# Nanobody design against an IrrE N-terminal-like protein

The target is an IrrE N-terminal-like domain-containing protein from Lentilactobacillus.

Target sequence: MHDLIKNTIKTMIRRYGTADPFVIAEKLNIDVRWVNFGERPFGKTFYDEHAPVVMLNKSLKYKPQRYFTLAHEIGHVVMHADLNGYYTGRLSYGPLELQASEFASGLLALLYVEENGVGPEYRSDLVHAYGYPEE

Starting nanobody, numbered sequentially along the chain: EVQLQASGGGLVQPGGSLRLSCAASGIIFSEYVVSWYRQAPGKQREVVATIFGKDFTNYQDSVEGRFTISRDMAKNTVYLQMNSLKPEDTAVYFCNAESSSPVDVEYWGQGTQVTVSS

In silico complex, binder last:
Amino acid sequence: MHDLIKNTIKTMIRRYGTADPFVIAEKLNIDVRWVNFGERPFGKTFYDEHAPVVMLNKSLKYKPQRYFTLAHEIGHVVMHADLNGYYTGRLSYGPLELQASEFASGLLALLYVEENGVGPEYRSDLVHAYGYPEE
Amino acid sequence: EVQLQASGGGLVQPGGSLRLSCAASGIIFSEYVVSWYRQAPGKQREVVATIFGKDFTNYQDSVEGRFTISRDMAKNTVYLQMNSLKPEDTAVYFCNAESSSPVDVEYWGQGTQVTVSS
């Protein structure tokens, strides 16, 4: 995980007191909405008059994937905000998606420690708790 | 009392166009996620297009490029422009408005029939 991503996560947890992405989104004043997209996508980020909006697929509302999906979209908000006008079609661009996924992975690993008092023993612990991509 | 009135359905030939309207009273559409759904006989209701805020739109893959969702803020109305219609677009179309903040709220309009047939 890149030093920039680690430092961003560390700063956010220090400032907001938790790694929980639902709490972080509220503290960042991100408008989180549940929307029926059918099967895909799981989530989308856009800016409404310069204010960030994260839309989560309603199908995820009670599934662990809600955590990874929201953390991924927060990654876009905190690391890619300056790019929103230049890369609207490119928010699905591979390197930016990889950074958002690394952010989500790092954040939620710390949430696991926060909630359980110990680190996860297996990747499947994170899959079941927070909906990490399998593999 | 909240009411969503969907209108504009009808019978058209393949390749034709229709514009559906959904007018709201009792809520302000700009504060809601507004979607068009459709339900063909014997099938589950499915989301077709969604609009929120100034610029957010999302479309089902099968209608993208042919359907356009839009709104008129002054008339508190959402539209679905349907071009290049196919027999598979035949369904009852419904408008839906929902918000999850501060509480979960969902409203449905009555359906309007769209029939695409030669």

All structures and binding effects here are computed, and only experiments could confirm them.

## Round 1: Phe52Leu and Asn58Arg

Both substitutions lie in the nanobody's CDR2. Phe52 rests against target Arg33, Phe46, Val53 and Met55, while Asn58 touches target Phe37 and hydrogen-bonds to Lys44.

Predicted affinity decreases sharply, and the starting design remains the parent. No reliable binding pose emerges. Leucine may underfill the hydrophobic patch, or arginine may repel target Lys44, but the pair cannot be separated here.

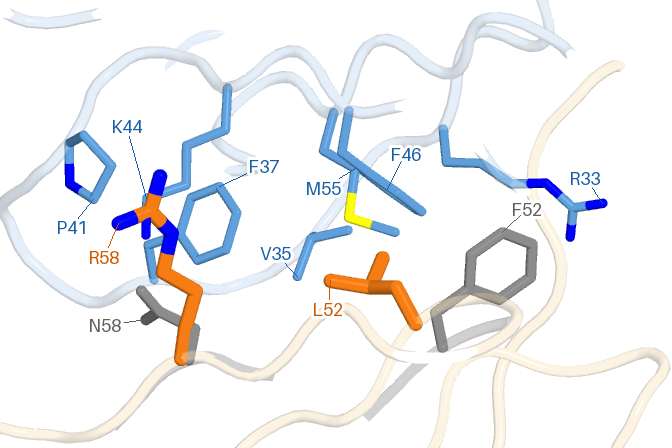
Phe52Leu and Asn58Arg overlaid on the parent's pose near target Arg33, Phe37, Lys44 and Phe46, with old side chains gray, new ones orange and target residues blue. These views use one predicted model apiece and draw its polar contacts as dashes; the text goes by what most predictions agree on, which may be fewer bonds.

## Round 2: Phe56Tyr

The CDR2 residue Phe56 lies against target Phe37, Lys44, Phe46 and Met55.

The predicted effect is strongly negative, so the parent stays. The variant cannot be placed on the target with confidence. Tyrosine adds only a hydroxyl, which may be costly to bury among these mostly nonpolar neighbors.

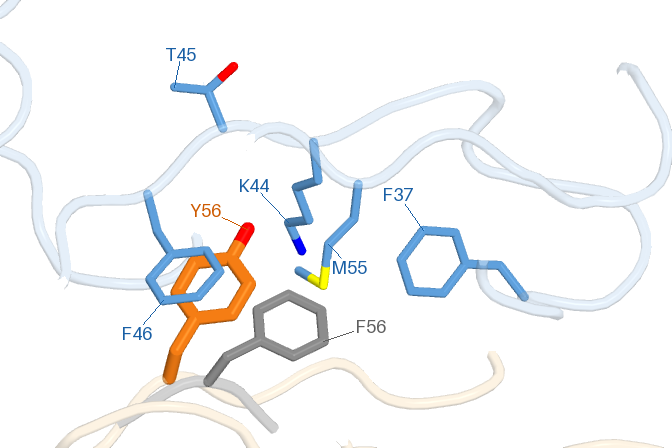
Phe56Tyr beside target Phe37, Lys44, Phe46 and Met55.

## Round 3: Phe52Tyr and Lys54Tyr

Phe52 covers the patch around target Phe46 and Met55. Lys54, also in CDR2, makes a backbone hydrogen bond with target Asp48.

Predicted affinity decreases greatly, and both substitutions are dropped. With no dependable pose, the cause is uncertain. The hydroxyl at 52 may fit poorly, and removing lysine may sacrifice attraction to target Asp48 and Glu49.

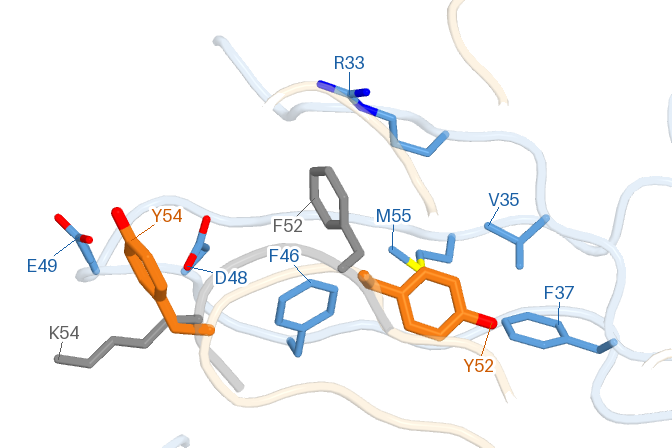
Phe52Tyr and Lys54Tyr overlaid on the parent's pose near target Arg33, Phe46, Asp48 and Glu49.

## Round 4: Asp104Thr

In CDR3, Asp104 forms a salt bridge with Lys61 on a target helix.

Predicted affinity is essentially unchanged, and the parent is retained. Thr104 finds no lasting contact, and the backbone hydrogen bonds from binder Glu31 and Lys54 also disappear. These interactions seem dispensable here, perhaps because water competes well for exposed polar groups.

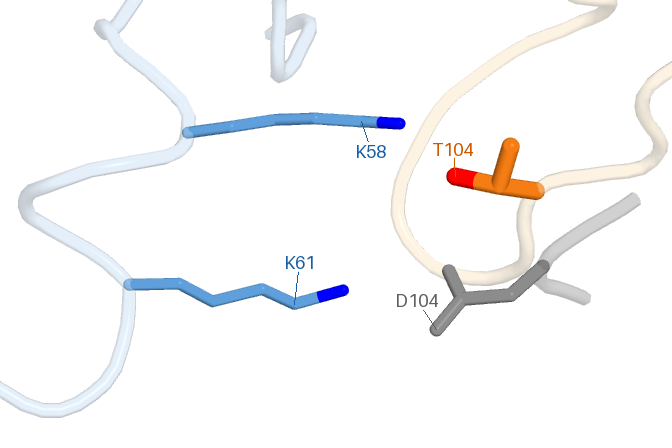
Asp104Thr with target Lys58 and Lys61.

## Round 5: Ser100Gly

Ser100 in CDR3 only grazes the target strand at Val32, Arg33 and Trp34.

The predicted effect is positive, and this variant becomes the parent. Gly100 forms a backbone-to-backbone hydrogen bond with target Trp34, and binder Ser99 gains a backbone hydrogen bond to target Arg33. Glycine's small size and flexibility probably let the loop settle against the strand, outweighing the salt bridges lost by binder Asp104 and Glu106.

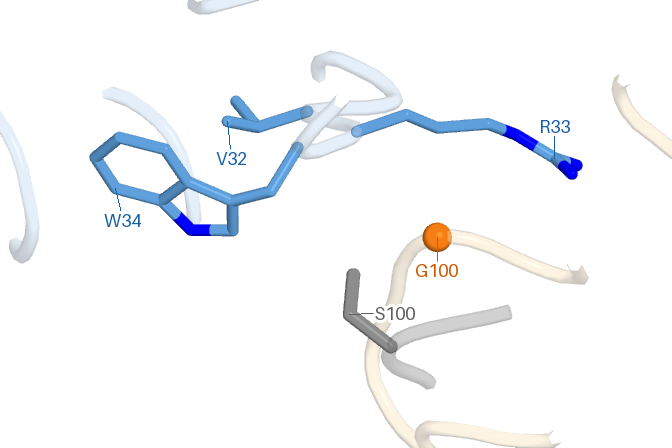
Ser100Gly beside target Val32, Arg33 and Trp34.

## Round 6: Asn58Lys

In the current parent, Asn58 of CDR2 leans on target Phe37.

A large decrease in predicted affinity follows, and asparagine stays. No convincing pose is found. A positive charge may be unwelcome near target Arg40 and Lys44, which would also fit the arginine result in round 1.

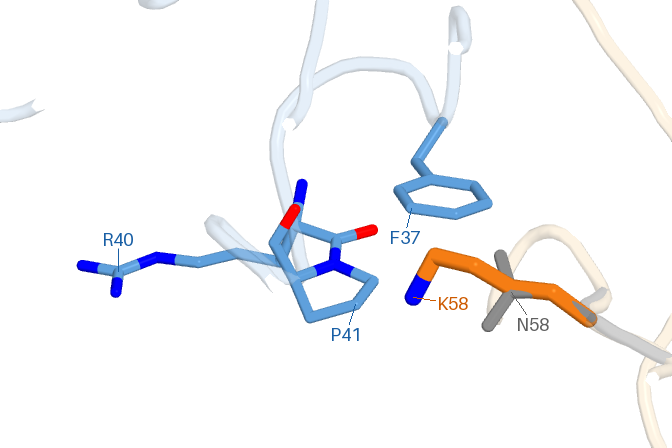
Asn58Lys overlaid on the parent's pose near target Phe37, Arg40 and Pro41.

## Round 7: Gly100Asn

Gly100 holds CDR3 to target Trp34 through a hydrogen bond between their backbones.

Predicted affinity decreases, so glycine is kept. Asn100 merely brushes the strand, and the bond from binder Ser99 to target Arg33 is lost, although binder Asp104 regains its salt bridge to target Lys61. This reverses much of round 5, suggesting that a side chain here hinders backbone pairing.

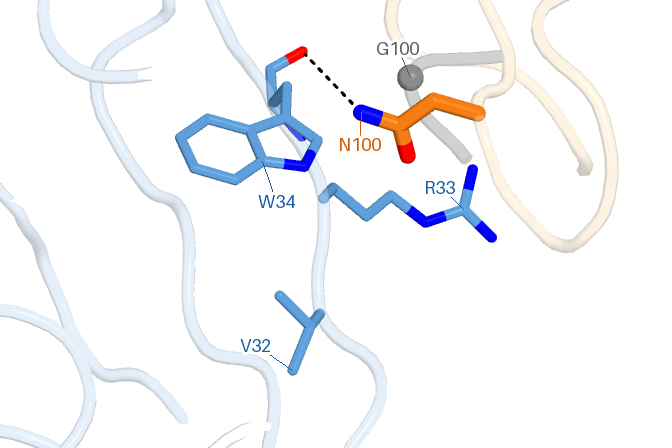
Gly100Asn beside target Val32, Arg33 and Trp34.

## Round 8: Phe52Arg

The ring of Phe52 now contacts target Arg33, Phe46 and Met55.

The substitution has a strongly negative predicted effect and is discarded. The complex has no well-defined pose. Arginine probably both gives up the aromatic packing and brings a like charge next to target Arg33.

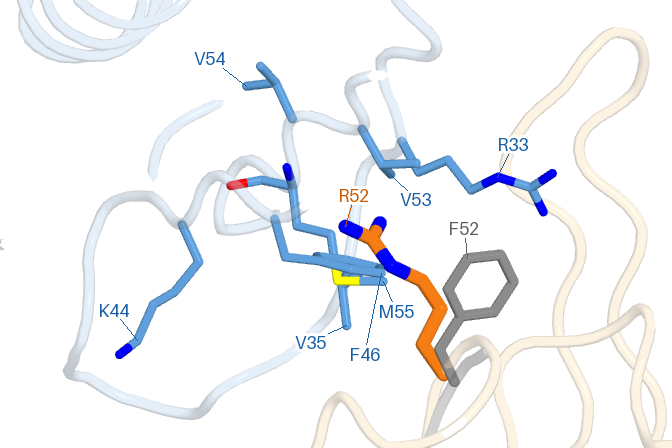
Phe52Arg overlaid on the parent's pose near target Arg33, Phe46 and Met55.

## Round 9: Glu31Arg and Pro102Glu

Glu31 in CDR1 makes only glancing contact with target Arg33, and Pro102 in CDR3 has no persistent partner.

Predicted affinity increases, and both substitutions enter the parent. Arg31 makes a backbone hydrogen bond with target Arg33, Glu102 lightly touches target Trp34 and Lys61, and binder Asp104 gains a salt bridge to target Lys58. Extra negative charge may suit these lysines, but neither substitution can be credited alone.

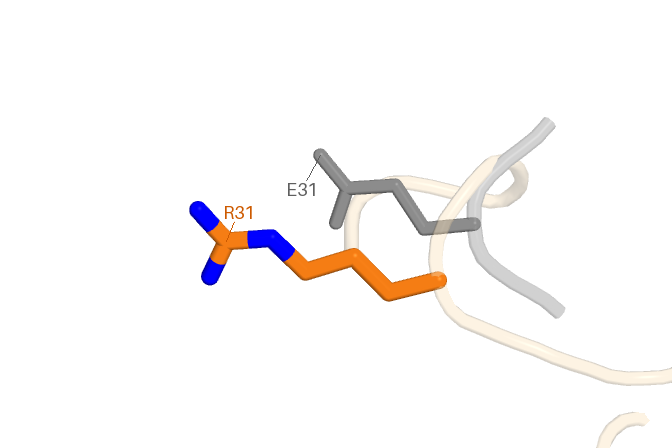
Glu31Arg, with no target residue near enough to be drawn.

## Round 10: Phe56Tyr and Glu98Asp

Phe56 sits against target Phe37, Lys44, Phe46 and Met55, while Glu98 in CDR3 forms a salt bridge with target Lys58.

The predicted effect is neutral, and the parent stands. Asp98 preserves the salt bridge despite being shorter. Tyr56 keeps its contacts except Phe37, and binder Lys54 now touches target Glu49. Small gains and losses may cancel.

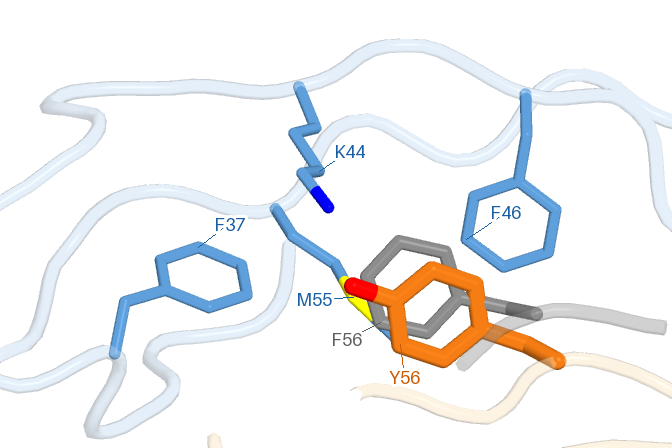
Phe56Tyr among target Phe37, Lys44, Phe46 and Met55.

## Round 11: Phe56Tyr

Phe56 is now replaced alone, in a different parent from that of round 2. It touches target Phe37, Lys44, Phe46 and Met55.

Predicted affinity decreases, leaving phenylalanine in place. Tyr56 keeps all four neighbors, so the contacts do not explain the loss. Burying the hydroxyl may carry a cost that depends on context, being larger in round 2 and apparently offset alongside Asp98 in round 10.

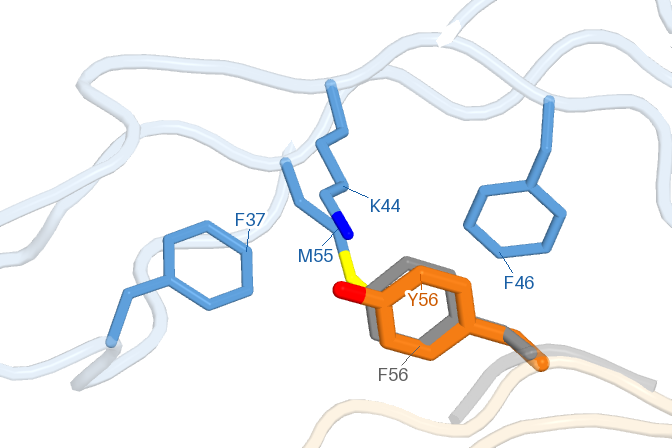
Phe56Tyr with target Phe37, Lys44, Phe46 and Met55.

## Round 12: Val33Lys

Val33 in CDR1 makes a hydrophobic contact with target Val35.

Predicted affinity decreases steeply, and valine is retained. The variant lacks a trustworthy pose. A long, charged side chain probably suits this nonpolar contact poorly, particularly with target Lys58 nearby.

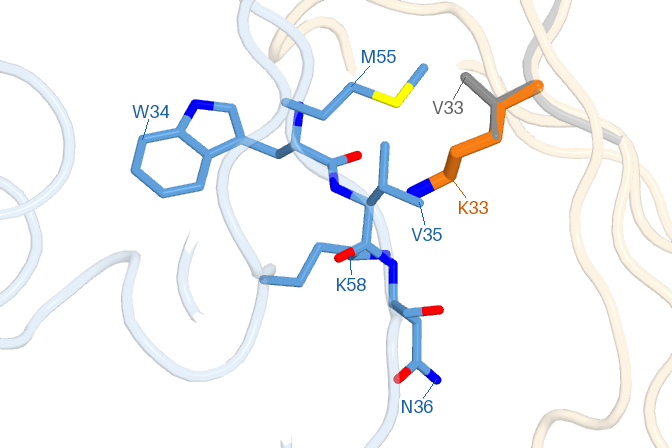
Val33Lys overlaid on the parent's pose near target Val35, Met55 and Lys58.

## Round 13: Phe29Ser

Phe29 belongs to CDR1 but has no consistent contact with the target.

There is no appreciable change in predicted affinity, and the parent continues. Ser29 also stays clear of the target. Even a drastic change of side chain seems to matter little at this position outside the interface.

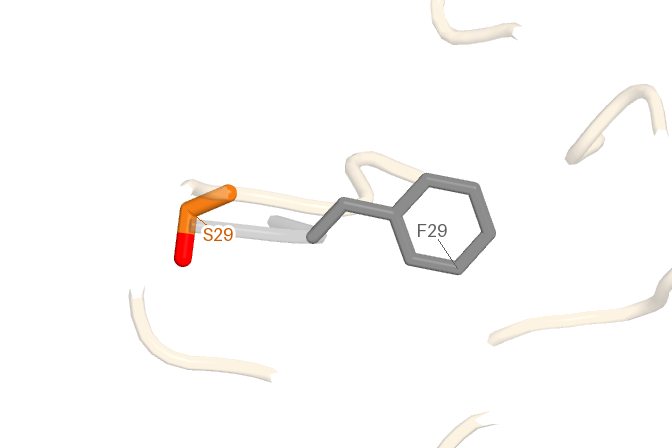
Phe29Ser, with no target residue close enough to appear.

## Round 14: Val33Ile and Phe56Tyr

Val33 touches target Val35, and Phe56 occupies its site among target Phe37, Lys44, Phe46 and Met55.

Together they have a negative predicted effect, and the parent is unchanged. Ile33 reaches target Arg33 as well as Val35, and Tyr56 keeps its neighbors. However, the binder's framework Val47 loses target Phe37, and Asn58 loses its hydrogen bond to target Lys44. Since Phe56Tyr alone decreases predicted affinity, isoleucine need not be responsible.

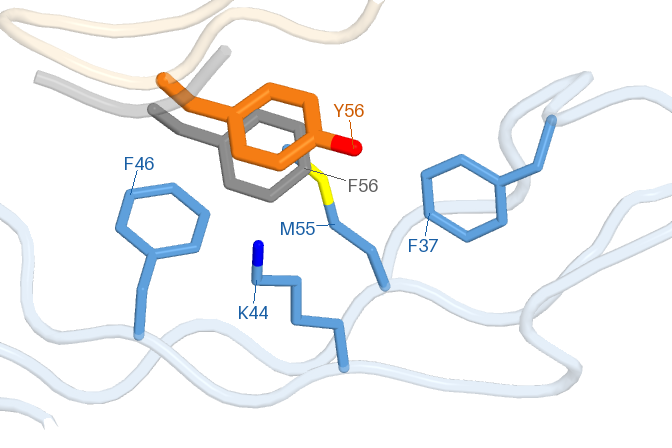
Phe56Tyr next to target Phe37, Lys44, Phe46 and Met55.

## Round 15: Phe52Tyr

This substitution from round 3 now appears alone. Phe52 contacts target Arg33, Phe46, Val53 and Met55.

Predicted affinity decreases, so Phe52 stays. Tyr52 gains a hydrogen bond to target Arg33 and keeps Phe46 and Met55, but loses Val53. The new bond apparently does not repay the disturbed hydrophobic packing.

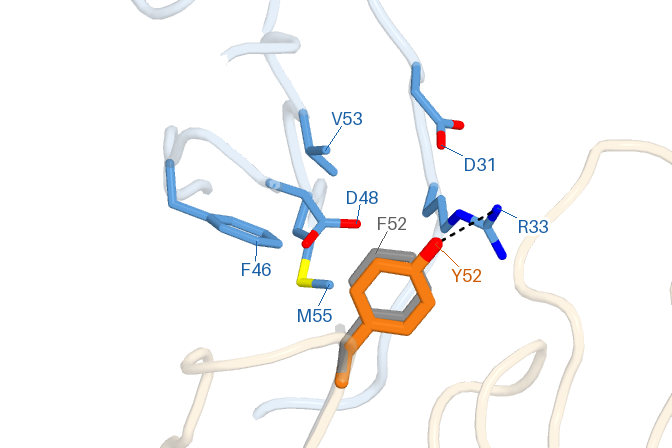
Phe52Tyr among target Arg33, Phe46, Val53 and Met55.

## Round 16: Val33Ile, Asn58Gln, Ser99Thr and Val103Pro

Val33 touches target Val35, while Asn58 contacts target Phe37 and hydrogen-bonds to Lys44. In CDR3, Ser99 makes a backbone hydrogen bond with target Arg33, and Val103 has no stable contact.

The combination increases predicted affinity, and all four substitutions are carried forward. Ile33 adds contact with target Arg33, Gln58 keeps Phe37 but not Lys44, Thr99 preserves the backbone bond, and Pro103 remains free of the target. Binder Glu102 gains a salt bridge to target Lys61, while binder Arg31 loses its hydrogen bond. Fuller packing and a stiffer CDR3 are plausible reasons, though no single contribution is isolated.

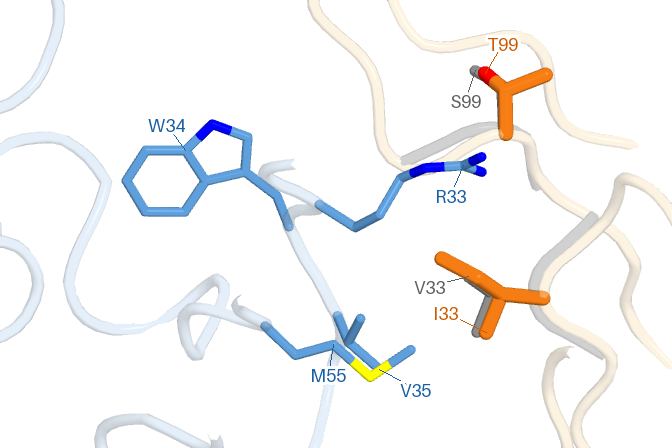
Val33Ile and Ser99Thr near target Arg33, Trp34, Val35 and Met55.

## Round 17: Arg31Lys, Gly53Leu, Thr99Ser and Gly100Arg

Arg31 skims target Arg33, and Gly53 in CDR2 skims target Asp48. Thr99 and Gly100 make backbone hydrogen bonds with target Arg33 and Trp34, respectively.

The predicted effect is strongly negative, and none is adopted. No credible pose remains. Gly100Arg is a likely contributor given round 7, but leucine could also crowd position 53, and the four effects cannot be disentangled.

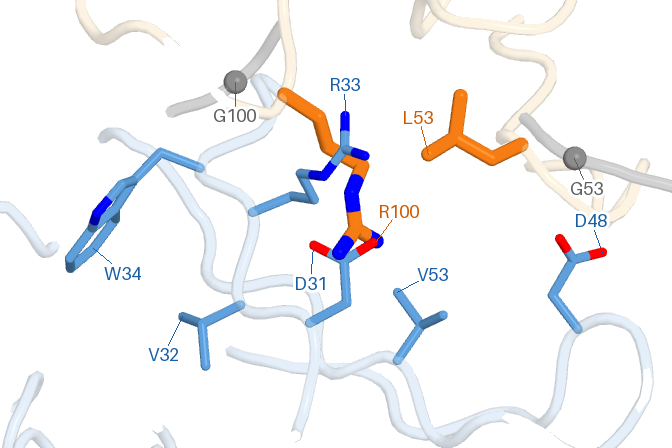
Gly100Arg and Gly53Leu overlaid on the parent's pose near target Arg33, Trp34 and Asp48.

## What this target wants from a binder

The best design comes from round 16 and carries Glu31Arg, Val33Ile, Asn58Gln, Ser99Thr, Ser100Gly, Pro102Glu and Val103Pro. Its predicted affinity is far higher than that of the start, and its interface is modelled with confidence.

Final sequence: EVQLQASGGGLVQPGGSLRLSCAASGIIFSRYIVSWYRQAPGKQREVVATIFGKDFTQYQDSVEGRFTISRDMAKNTVYLQMNSLKPEDTAVYFCNAETGSEPDVEYWGQGTQVTVSS

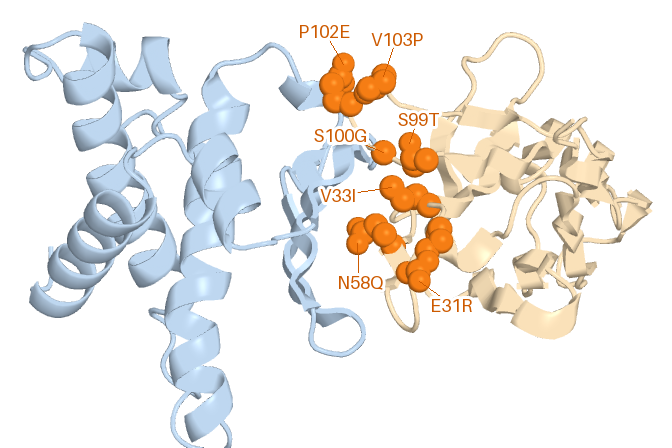
The whole final complex, with the target pale blue, the binder pale orange and side chains that differ from the start as orange spheres.

The predictions favor a hydrophobic center, with phenylalanines at binder positions 52 and 56 covering target Phe46, Met55 and their neighbors. Binder position 33 suits valine or isoleucine against target Val35, and position 58 suits a neutral amide beside target Phe37. Framework Tyr37 and Val47 contact target Asn36 and Phe37, and Lys54 makes a backbone bond with target Asp48, though none was varied alone.

In CDR3, the predictions favor Gly100, whose backbone pairs with target Trp34, next to serine or threonine at 99, bonded to target Arg33. Acidic residues at binder positions 98, 102 and 104 complement target Lys58 and Lys61, although individual salt bridges appear expendable.

The predictions argue against positive charge at binder positions 33, 52 and 58, against a side chain at 100, and generally against tyrosine at 52 or 56.